Client: The target is a gas vesicle protein from an unclassified Mesorhizobium: MDDQSQNEAARSAIEDRTDAFIRSLAEYANGAGLGVGITVLSHGMLVSGITMSNVDFFKQAKDKWSEATPLNGASEVAEDAKKLLLGHADNMMQLMRDFNAKGRDQDPPDFDLPVYLHLQDARIMAPGQPSIKVDYWRCRIDQISGFTLGQITD

The starting minibinder is: GSYIHTVPMQIKNDDGTYSPAAIVFEDGKIKEAKAKTEKQKKILKSFIKHNFPPSKDKEVEDYIDN

Predicted starting complex, target first:
């Protein structure tokens, strides 16, 4: 099976298992910076938030990691581990930027099929529980069993 | 009466800030769509064409505020 045939088979498998509109939200968030308020049902819980790009999601994670103080203080080992993690995050973000730019430069835009949906300003809601604000959330699109447009607020 | 549903959106600018955008539906059909810049209007037009295509004889530009 050549690379084009493998890519077509992988795309078809994703399309068979995922909602086309949710894929489009992730595509436009990653490629164009489009944010849309949404509430999704995943693993029996509602997660509410505004769609965001994969790059921006990991930028927020990197920024929080760069501000963190290791539990044992500023030990050389803990600081070396922190630098390694930040470098890996930079590499992942650059790969994501490269993929997103490639799709955005076409007319019409042709974004890669996403596997994950990223949300900012996110809240997790379960029956009989107060909502839990988590700020940022990442979930697999194939684990979303329902959705509605708009954030749910208290 | 008619039912108006506004889907608020935001579009990231080149400087990292977000500008508001929206699609307004009336009775399940797109009535209006707004974005701030021509680049952002291009993004919104592409999104609308893909997800909420207008009727055969209409163009997405008929809904974007000029």
């Amino acid at each position: 099976m050549d690379d084009q045939s493998q890519n077509e088979a992988a795309r078809s498998a994703i399309e068979d298992r995922t909602d086309a509109f949710i894929r489009s939200l992730a595509e436009y968030a990653n490629g164009a910076g489009l944010g849309v308020g949404i509430t999704v049902l995943s693993h029996g819980m509602l997660v509410s938030g505004i769609t965001m790009s994969n790059v921006d999601f990991f930028k927020q994670a990197k920024d929080k990691w760069s501000e963190a103080t290791p539990l044992n203080g500023a030990s050389e080992v803990a600081e070396d581990a922190k630098k390694l993690l930040l470098g890996h995050a930079d590499n992942m973000m650059q790969l994501m930027r490269d993929f997103n730019a490639k799709g955005r430069d076409q007319d019409p835009p042709d974004f890669d099929l996403p596997v994950y949906l990223h949300l900012q300003d996110a809240r997790i809601m379960a029956p009989g529980q107060p909502s839990i604000k988590v700020d940022y959330w990442r979930c697999r699109i194939d684990q979303i069993s329902g959705f509605t447009l708009g954030q749910i607020t208290d | 009466g008619s039912y108006i549903h506004t889907v608020p959106m935001q579009i990231k600018n080149d400087d990292g800030t977000y500008s508001p955008a929206a699609i307004v539906f009336e009775d399940g059909k797109i009535k209006e769509a707004k974005a701030k810049t021509e680049k952002q209007k291009k993004i919104l037009k592409s999104f609308i064409k893909h997800n909420f295509p207008p009727s055969k004889d209409k163009e997405v530009e008929d809904y974007i505020d000029n």

Consultant: All structures and binding outcomes here are computed from models of the complex, not measured.

Client: Binder Ile11 rests on target Leu34, and Lys12 makes a salt bridge with target Asp56. Is the Ile11→Ala + Lys12→Leu variant predicted to bind worse?

Consultant: Yes, worse, so the start remains the running best. Ala11 only grazes target Gly33. Leu12 keeps the backbone hydrogen bond to that glycine but cannot pair with Asp56. Losing either the hydrophobic contact or the charge pair could be responsible.

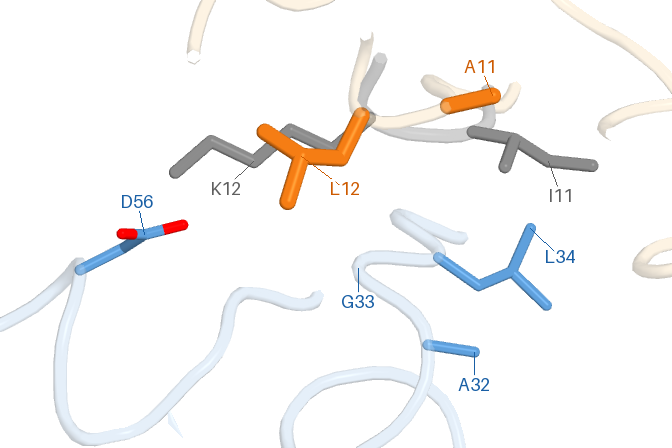
Ile11→Ala + Lys12→Leu near target Gly33, Leu34 and Asp56, with old side chains gray, new ones orange and target residues blue. Each close-up shows one of several predicted models, with close polar atoms joined by dashes; only those that persist from model to model count as bonds in the text.

Client: Binder Ile43 contacts target Ala32, and Phe52 contacts target Phe21. Should Ile43→Thr + Phe52→Ala bind less or more avidly than the running best?

Consultant: About equally in the prediction, and neither substitution is kept. Thr43 leans on target Tyr28, while Ala52 has no lasting contact. Binder Phe47 gains target Ser24, and Ile11 loses Leu34. Phe52 may be dispensable, or the gains may offset the losses.

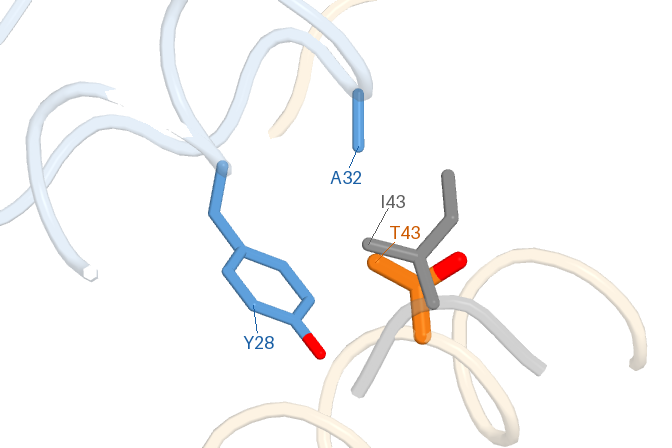
Ile43→Thr beside target Tyr28 and Ala32.

Client: Binder His50 just brushes target Tyr28, and Tyr63 is off the interface. Does His50→Lys + Tyr63→Ile improve predicted binding, or is it a liability?

Consultant: It improves it, giving a new running best. Lys50 lies against target Ser24 and forms a salt bridge with Glu27, and binder Phe47 also picks up Ser24. A long, positive side chain plausibly suits this acidic spot on the target helix. Ile63 makes no steady contact, though an indirect contribution is possible.

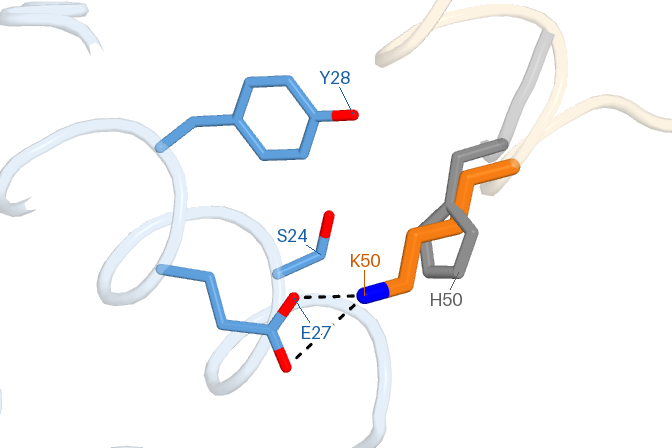
His50→Lys with target Ser24, Glu27 and Tyr28.

Client: Neither Lys34 nor Pro54 of the binder steadily touches the target. How would you classify the modelled effect of Lys34→Leu + Pro54→Glu on affinity?

Consultant: Neutral, so the running best stands. The new residues also stay clear of the target, which probably explains it.

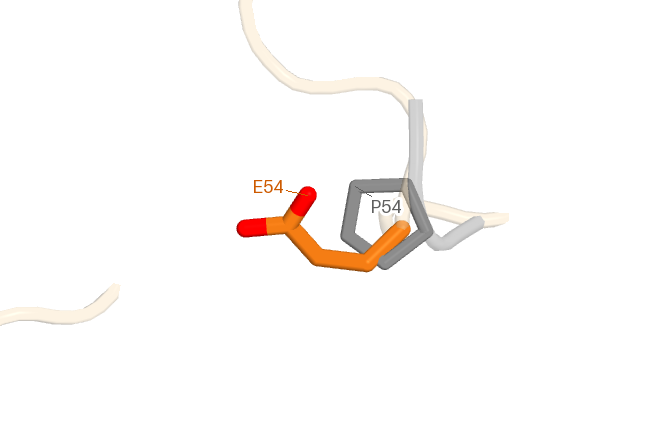
Pro54→Glu, with no target residue close enough to draw.

Client: Binder Pro8 skims target Val36 and Gly37. Ser46 hydrogen-bonds to target Tyr28 and touches Pro109, while Asn51 touches target Phe21 and hydrogen-bonds to Ser24. Would Pro8→Ala + Ser46→Leu + Asn51→Met be predicted to mature affinity?

Consultant: No, it erodes it sharply, and all three are dropped. Ala8 sits much as proline did. Leu46 bonds to Tyr28 only through its backbone and loses Pro109. Met51 spreads over target Phe21, Ser24 and Leu25, while binder Phe47 loses Phe21 and Ser24. The larger side chains may be crowding Phe47 out.

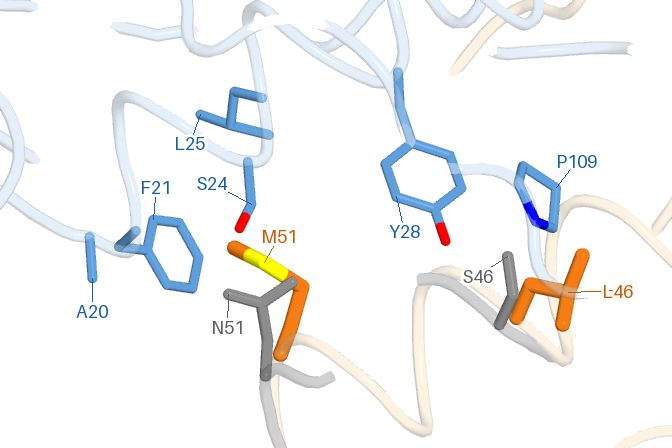
Ser46→Leu and Asn51→Met among target Phe21, Ser24, Leu25, Tyr28 and Pro109.

Client: Binder Gln10 lies on target Gly35, joined by a backbone hydrogen bond, and Phe52 meets target Phe21. Does Gln10→Tyr + Phe52→Trp push expected affinity up or down?

Consultant: Neither direction, it seems, and the pair is set aside. Tyr10 preserves the backbone bond but packs against target Ile50 instead. Trp52 still meets Phe21, so its larger ring apparently adds little.

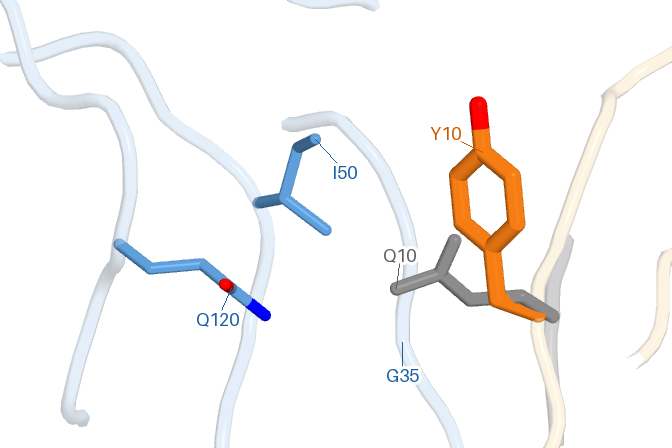
Gln10→Tyr near target Gly35, Ile50 and Gln120.

Client: The next trial again changes Gln10, on target Gly35, along with binder Ile43, now against target Tyr28 and Ala32. Is Gln10→Tyr + Ile43→Val predicted to bind worse?

Consultant: Yes, worse, so it is dropped. Tyr10 behaves as before, and Val43 keeps both neighbors, so the contacts don't explain it. The previous trial casts suspicion on valine, but Trp52 could have masked a cost of tyrosine there.

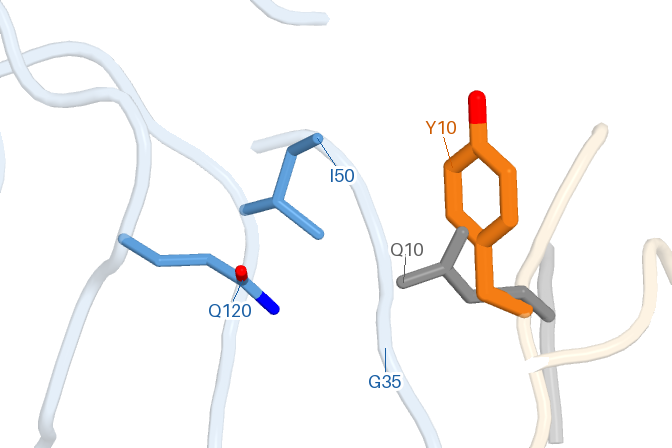
Gln10→Tyr and the surrounding target Gly35, Ile50 and Gln120.

Client: Binder Met9 covers target Leu34 and Val36, Asn51 engages target Phe21 and Ser24, and Ser55 has no steady partner. Should Met9→Ala + Asn51→Ala + Ser55→Ile bind less or more avidly?

Consultant: More avidly, by prediction, and it becomes the running best. Ala9 retains only Val36, Ala51 only Phe21, and Ile55 stays off the target. The Ser24 hydrogen bond therefore looks expendable. Small side chains may let the surfaces settle closer, although no single substitution can take the credit.

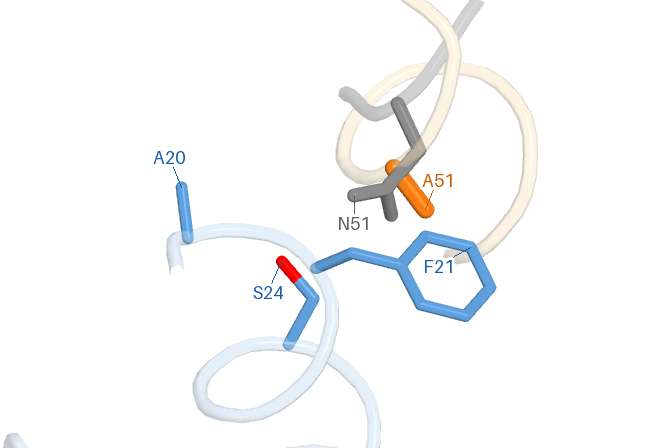
Asn51→Ala beside target Ala20, Phe21 and Ser24.

Client: Binder Tyr18 hydrogen-bonds to target Gln120, and Ile43 rests on target Ala32. Does Tyr18→Phe + Ile43→Ala help modelled binding, or is it a liability?

Consultant: It's a liability, and is not carried forward. Without the hydroxyl, Phe18 cannot make that bond and only grazes target Gly33, Asp56 and Gln120. Ala43 hardly reaches Tyr28 or Ala32, and binder Ile11 slips off target Leu34. Both polar and hydrophobic losses could matter.

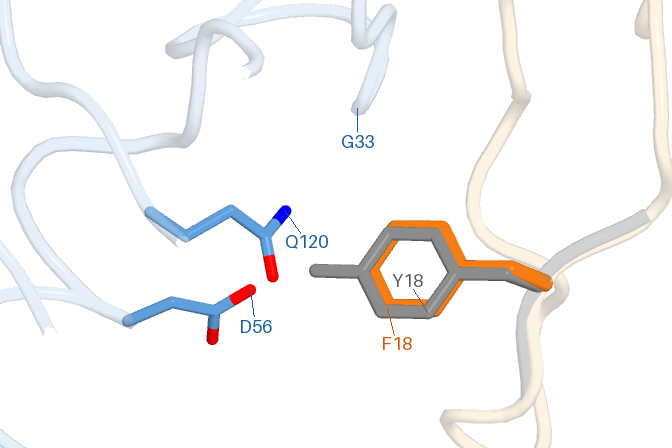
Tyr18→Phe with target Gly33, Asp56 and Gln120.

Client: Binder His5 sits against target Leu149, and Ala9 against target Val36. Is the computed effect of His5→Tyr + Ala9→Glu enhancing, neutral or detrimental?

Consultant: Strongly detrimental, so the running best holds. Tyr5 scarcely meets Leu149. Glu9 lies on target Leu34 and Val36 and makes a backbone bond to Gly35, but binder Pro8 loses its backbone bond to target Gly37. New contacts elsewhere, including a salt bridge from binder Asp14 to target Arg104, don't compensate. A charge on this hydrophobic patch may disturb the strand pairing.

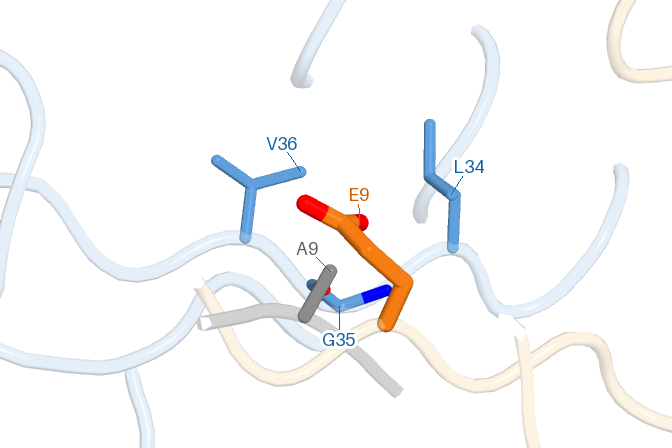
Ala9→Glu against target Leu34, Gly35 and Val36.

Client: Binder Gln10 touches target Gly35 and Ile50, while Phe47 nestles among target Phe21, Ser24, Leu25, Tyr28 and Leu34. Would Gln10→Arg + Phe47→Tyr count as affinity-maturing in the models?

Consultant: No, predicted affinity erodes, and neither is kept. Arg10 gains a hydrogen bond to target Gln120 and a salt bridge with Asp121, but stops packing on Gly35. Tyr47 loses Phe21. A hydroxyl may fit poorly in this largely hydrophobic pocket, though arginine could share the blame.

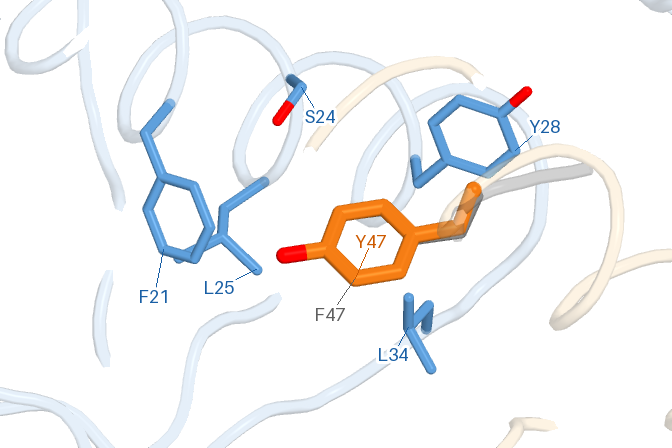
Phe47→Tyr amid target Phe21, Ser24, Leu25, Tyr28 and Leu34.

Client: With binder Gln10 on target Gly35 and Ile50, and Ile11 on target Leu34, does Gln10→Ile + Ile11→Val move predicted affinity up or down?

Consultant: Far down, so both are discarded. Ile10 keeps glutamine's contacts, whereas Val11 only brushes target Gly33 and Leu34. As with alanine earlier, a shorter residue 11 loses its hold on Leu34, suggesting that isoleucine's reach matters.

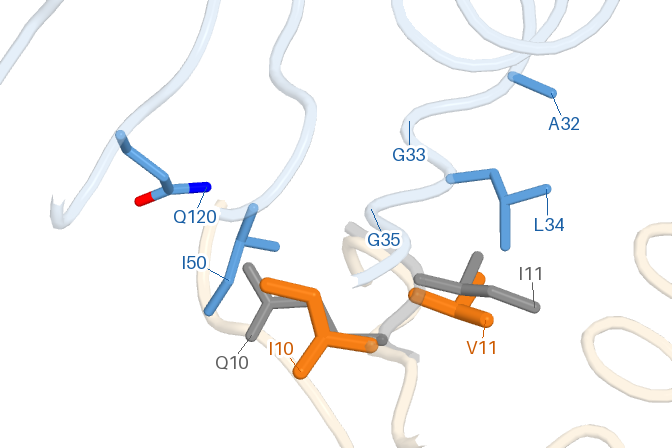
Gln10→Ile + Ile11→Val near target Gly33, Leu34, Gly35 and Ile50.

Client: Binder Val7 contacts target Leu149, and Ile43 contacts target Ala32. Is Val7→Ala + Ile43→Met expected to bind worse?

Consultant: Yes, much worse, and the running best stays. Ala7 merely skims Leu149 and its surroundings. Met43 keeps Ala32 and extends to target Arg104, Pro109 and Phe111, but binder Gln10 loses target Ile50, and Ser46 loses its backbone bond to Tyr28. Valine may anchor the strand, or methionine may nudge the binder out of place.

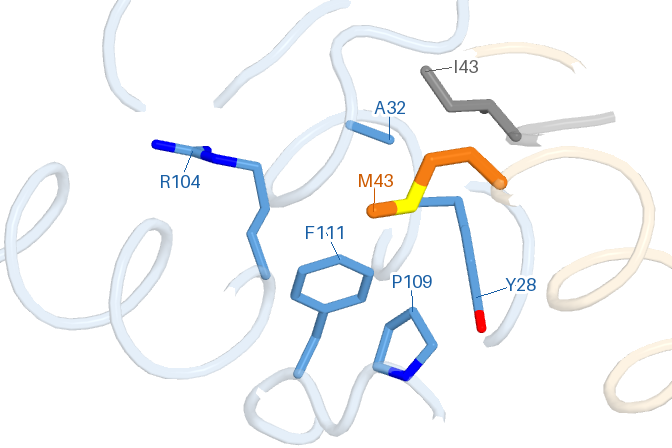
Ile43→Met with target Tyr28, Ala32, Arg104, Pro109 and Phe111.

Client: Binder Ala51 touches target Phe21, and Gln10 touches target Gly35 and Ile50. Should Gln10→Tyr + Ala51→Phe bind less or more avidly?

Consultant: Far less avidly in the prediction, so it is dropped. Tyr10 again packs only on Ile50, and Phe51 finds no partner beyond Phe21. Despite some gains elsewhere, binder Tyr18 loses its bond to target Gln120, and Ser46 its backbone bond to Tyr28. Since Tyr10 was tolerated once and Met51 also accompanied a large drop, bulk at 51 is the likelier cause.

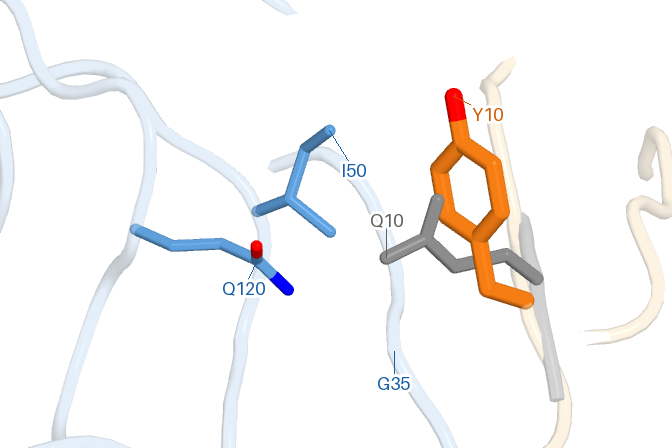
Gln10→Tyr alongside target Gly35, Ile50 and Gln120.

Client: Binder Ala9 sits on target Val36, Leu44 grazes target Leu34, and Lys50 pairs with target Glu27 while lying on Tyr28. Does Ala9→Arg + Leu44→Ile + Lys50→Ala improve predicted binding, or is it a liability?

Consultant: It's a severe liability, and none is kept. The models give no reliable binding arrangement, so new contacts can't be described. From chemistry alone, arginine brings a bulky charge to a hydrophobic patch, and alanine cannot pair with Glu27.

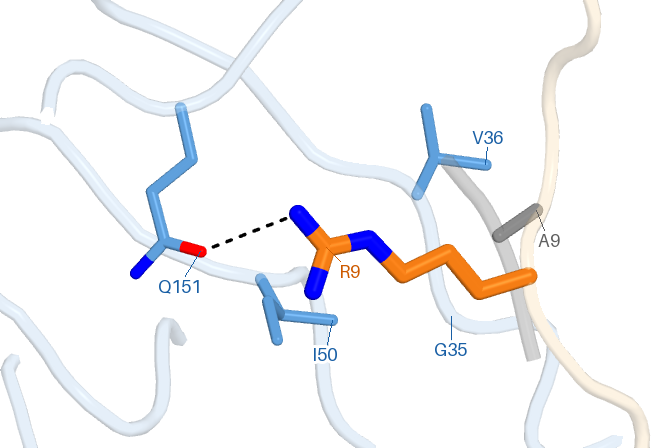
Ala9→Arg near target Gly35, Val36, Ile50 and Gln151.

Client: Binder Pro8 makes a backbone hydrogen bond with target Gly37, and Glu32 has no steady contact. How would you classify the modelled effect of Pro8→Asn + Glu32→Lys?

Consultant: Enhancing, so this is the new running best. Asn8 keeps that bond and Lys32 stays off the target, so the contacts offer no explanation. Removing proline might ease strand pairing, or the charge reversal might suit this acidic target.

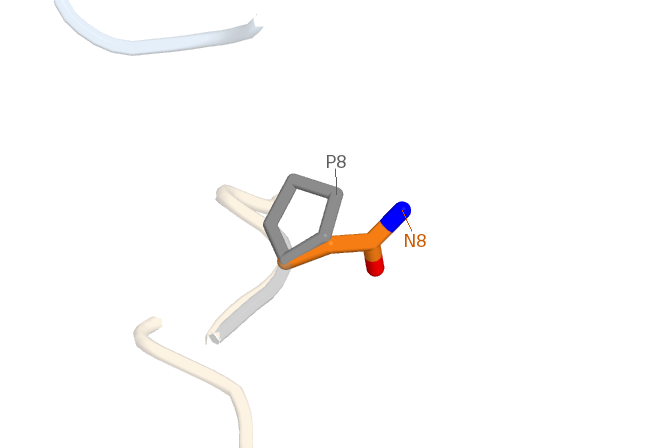
Pro8→Asn, with no target residue near enough to show.

Client: Which design is best overall?

Consultant: That one, which is predicted to bind far better than the start, with a confidently modelled interface. It carries Pro8→Asn + Met9→Ala + Glu32→Lys + His50→Lys + Asn51→Ala + Ser55→Ile + Tyr63→Ile.

Its sequence is: GSYIHTVNAQIKNDDGTYSPAAIVFEDGKIKKAKAKTEKQKKILKSFIKKAFPPIKDKEVEDIIDN

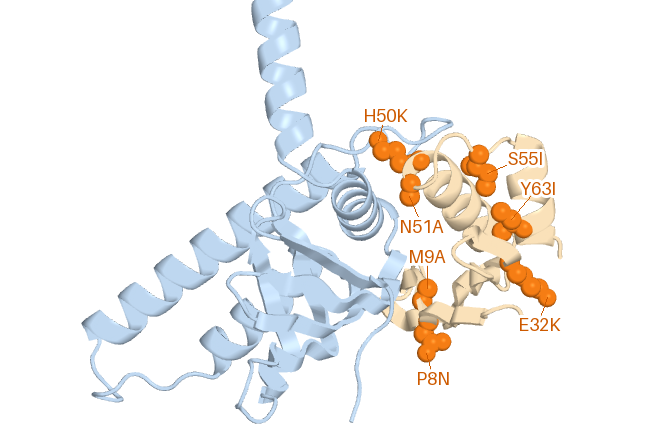
The whole final complex, target pale blue and binder pale orange, with side chains that differ from the start as orange spheres.

Client: So what does this target want from a binder?

Consultant: The predictions favor a strand and a helix working together. The strand pairs through binder positions 8, 10 and 12 with the backbone of target Gly37, Gly35 and Gly33. It does best with His5 and Val7 on target Leu149, a small uncharged residue 9 on Val36, and isoleucine at 11 on Leu34. Lys12 supplies a positive charge for target Asp56, and nearby Tyr18 a hydroxyl for Gln120.

On the helix, they favor Phe47 in the hydrophobic pocket, Ile43 on target Ala32, a small polar Ser46 at Tyr28, Lys50 opposite Glu27 and a small residue 51 against Phe21. Position 52 appears tolerant.

Because substitutions came in groups, each preference is an inference. The predictions disfavor charge at 9, shortening 7 or 11, a hydroxyl at 47, and bulk at 46 or 51. Extra contacts are a poor bargain when existing ones are lost.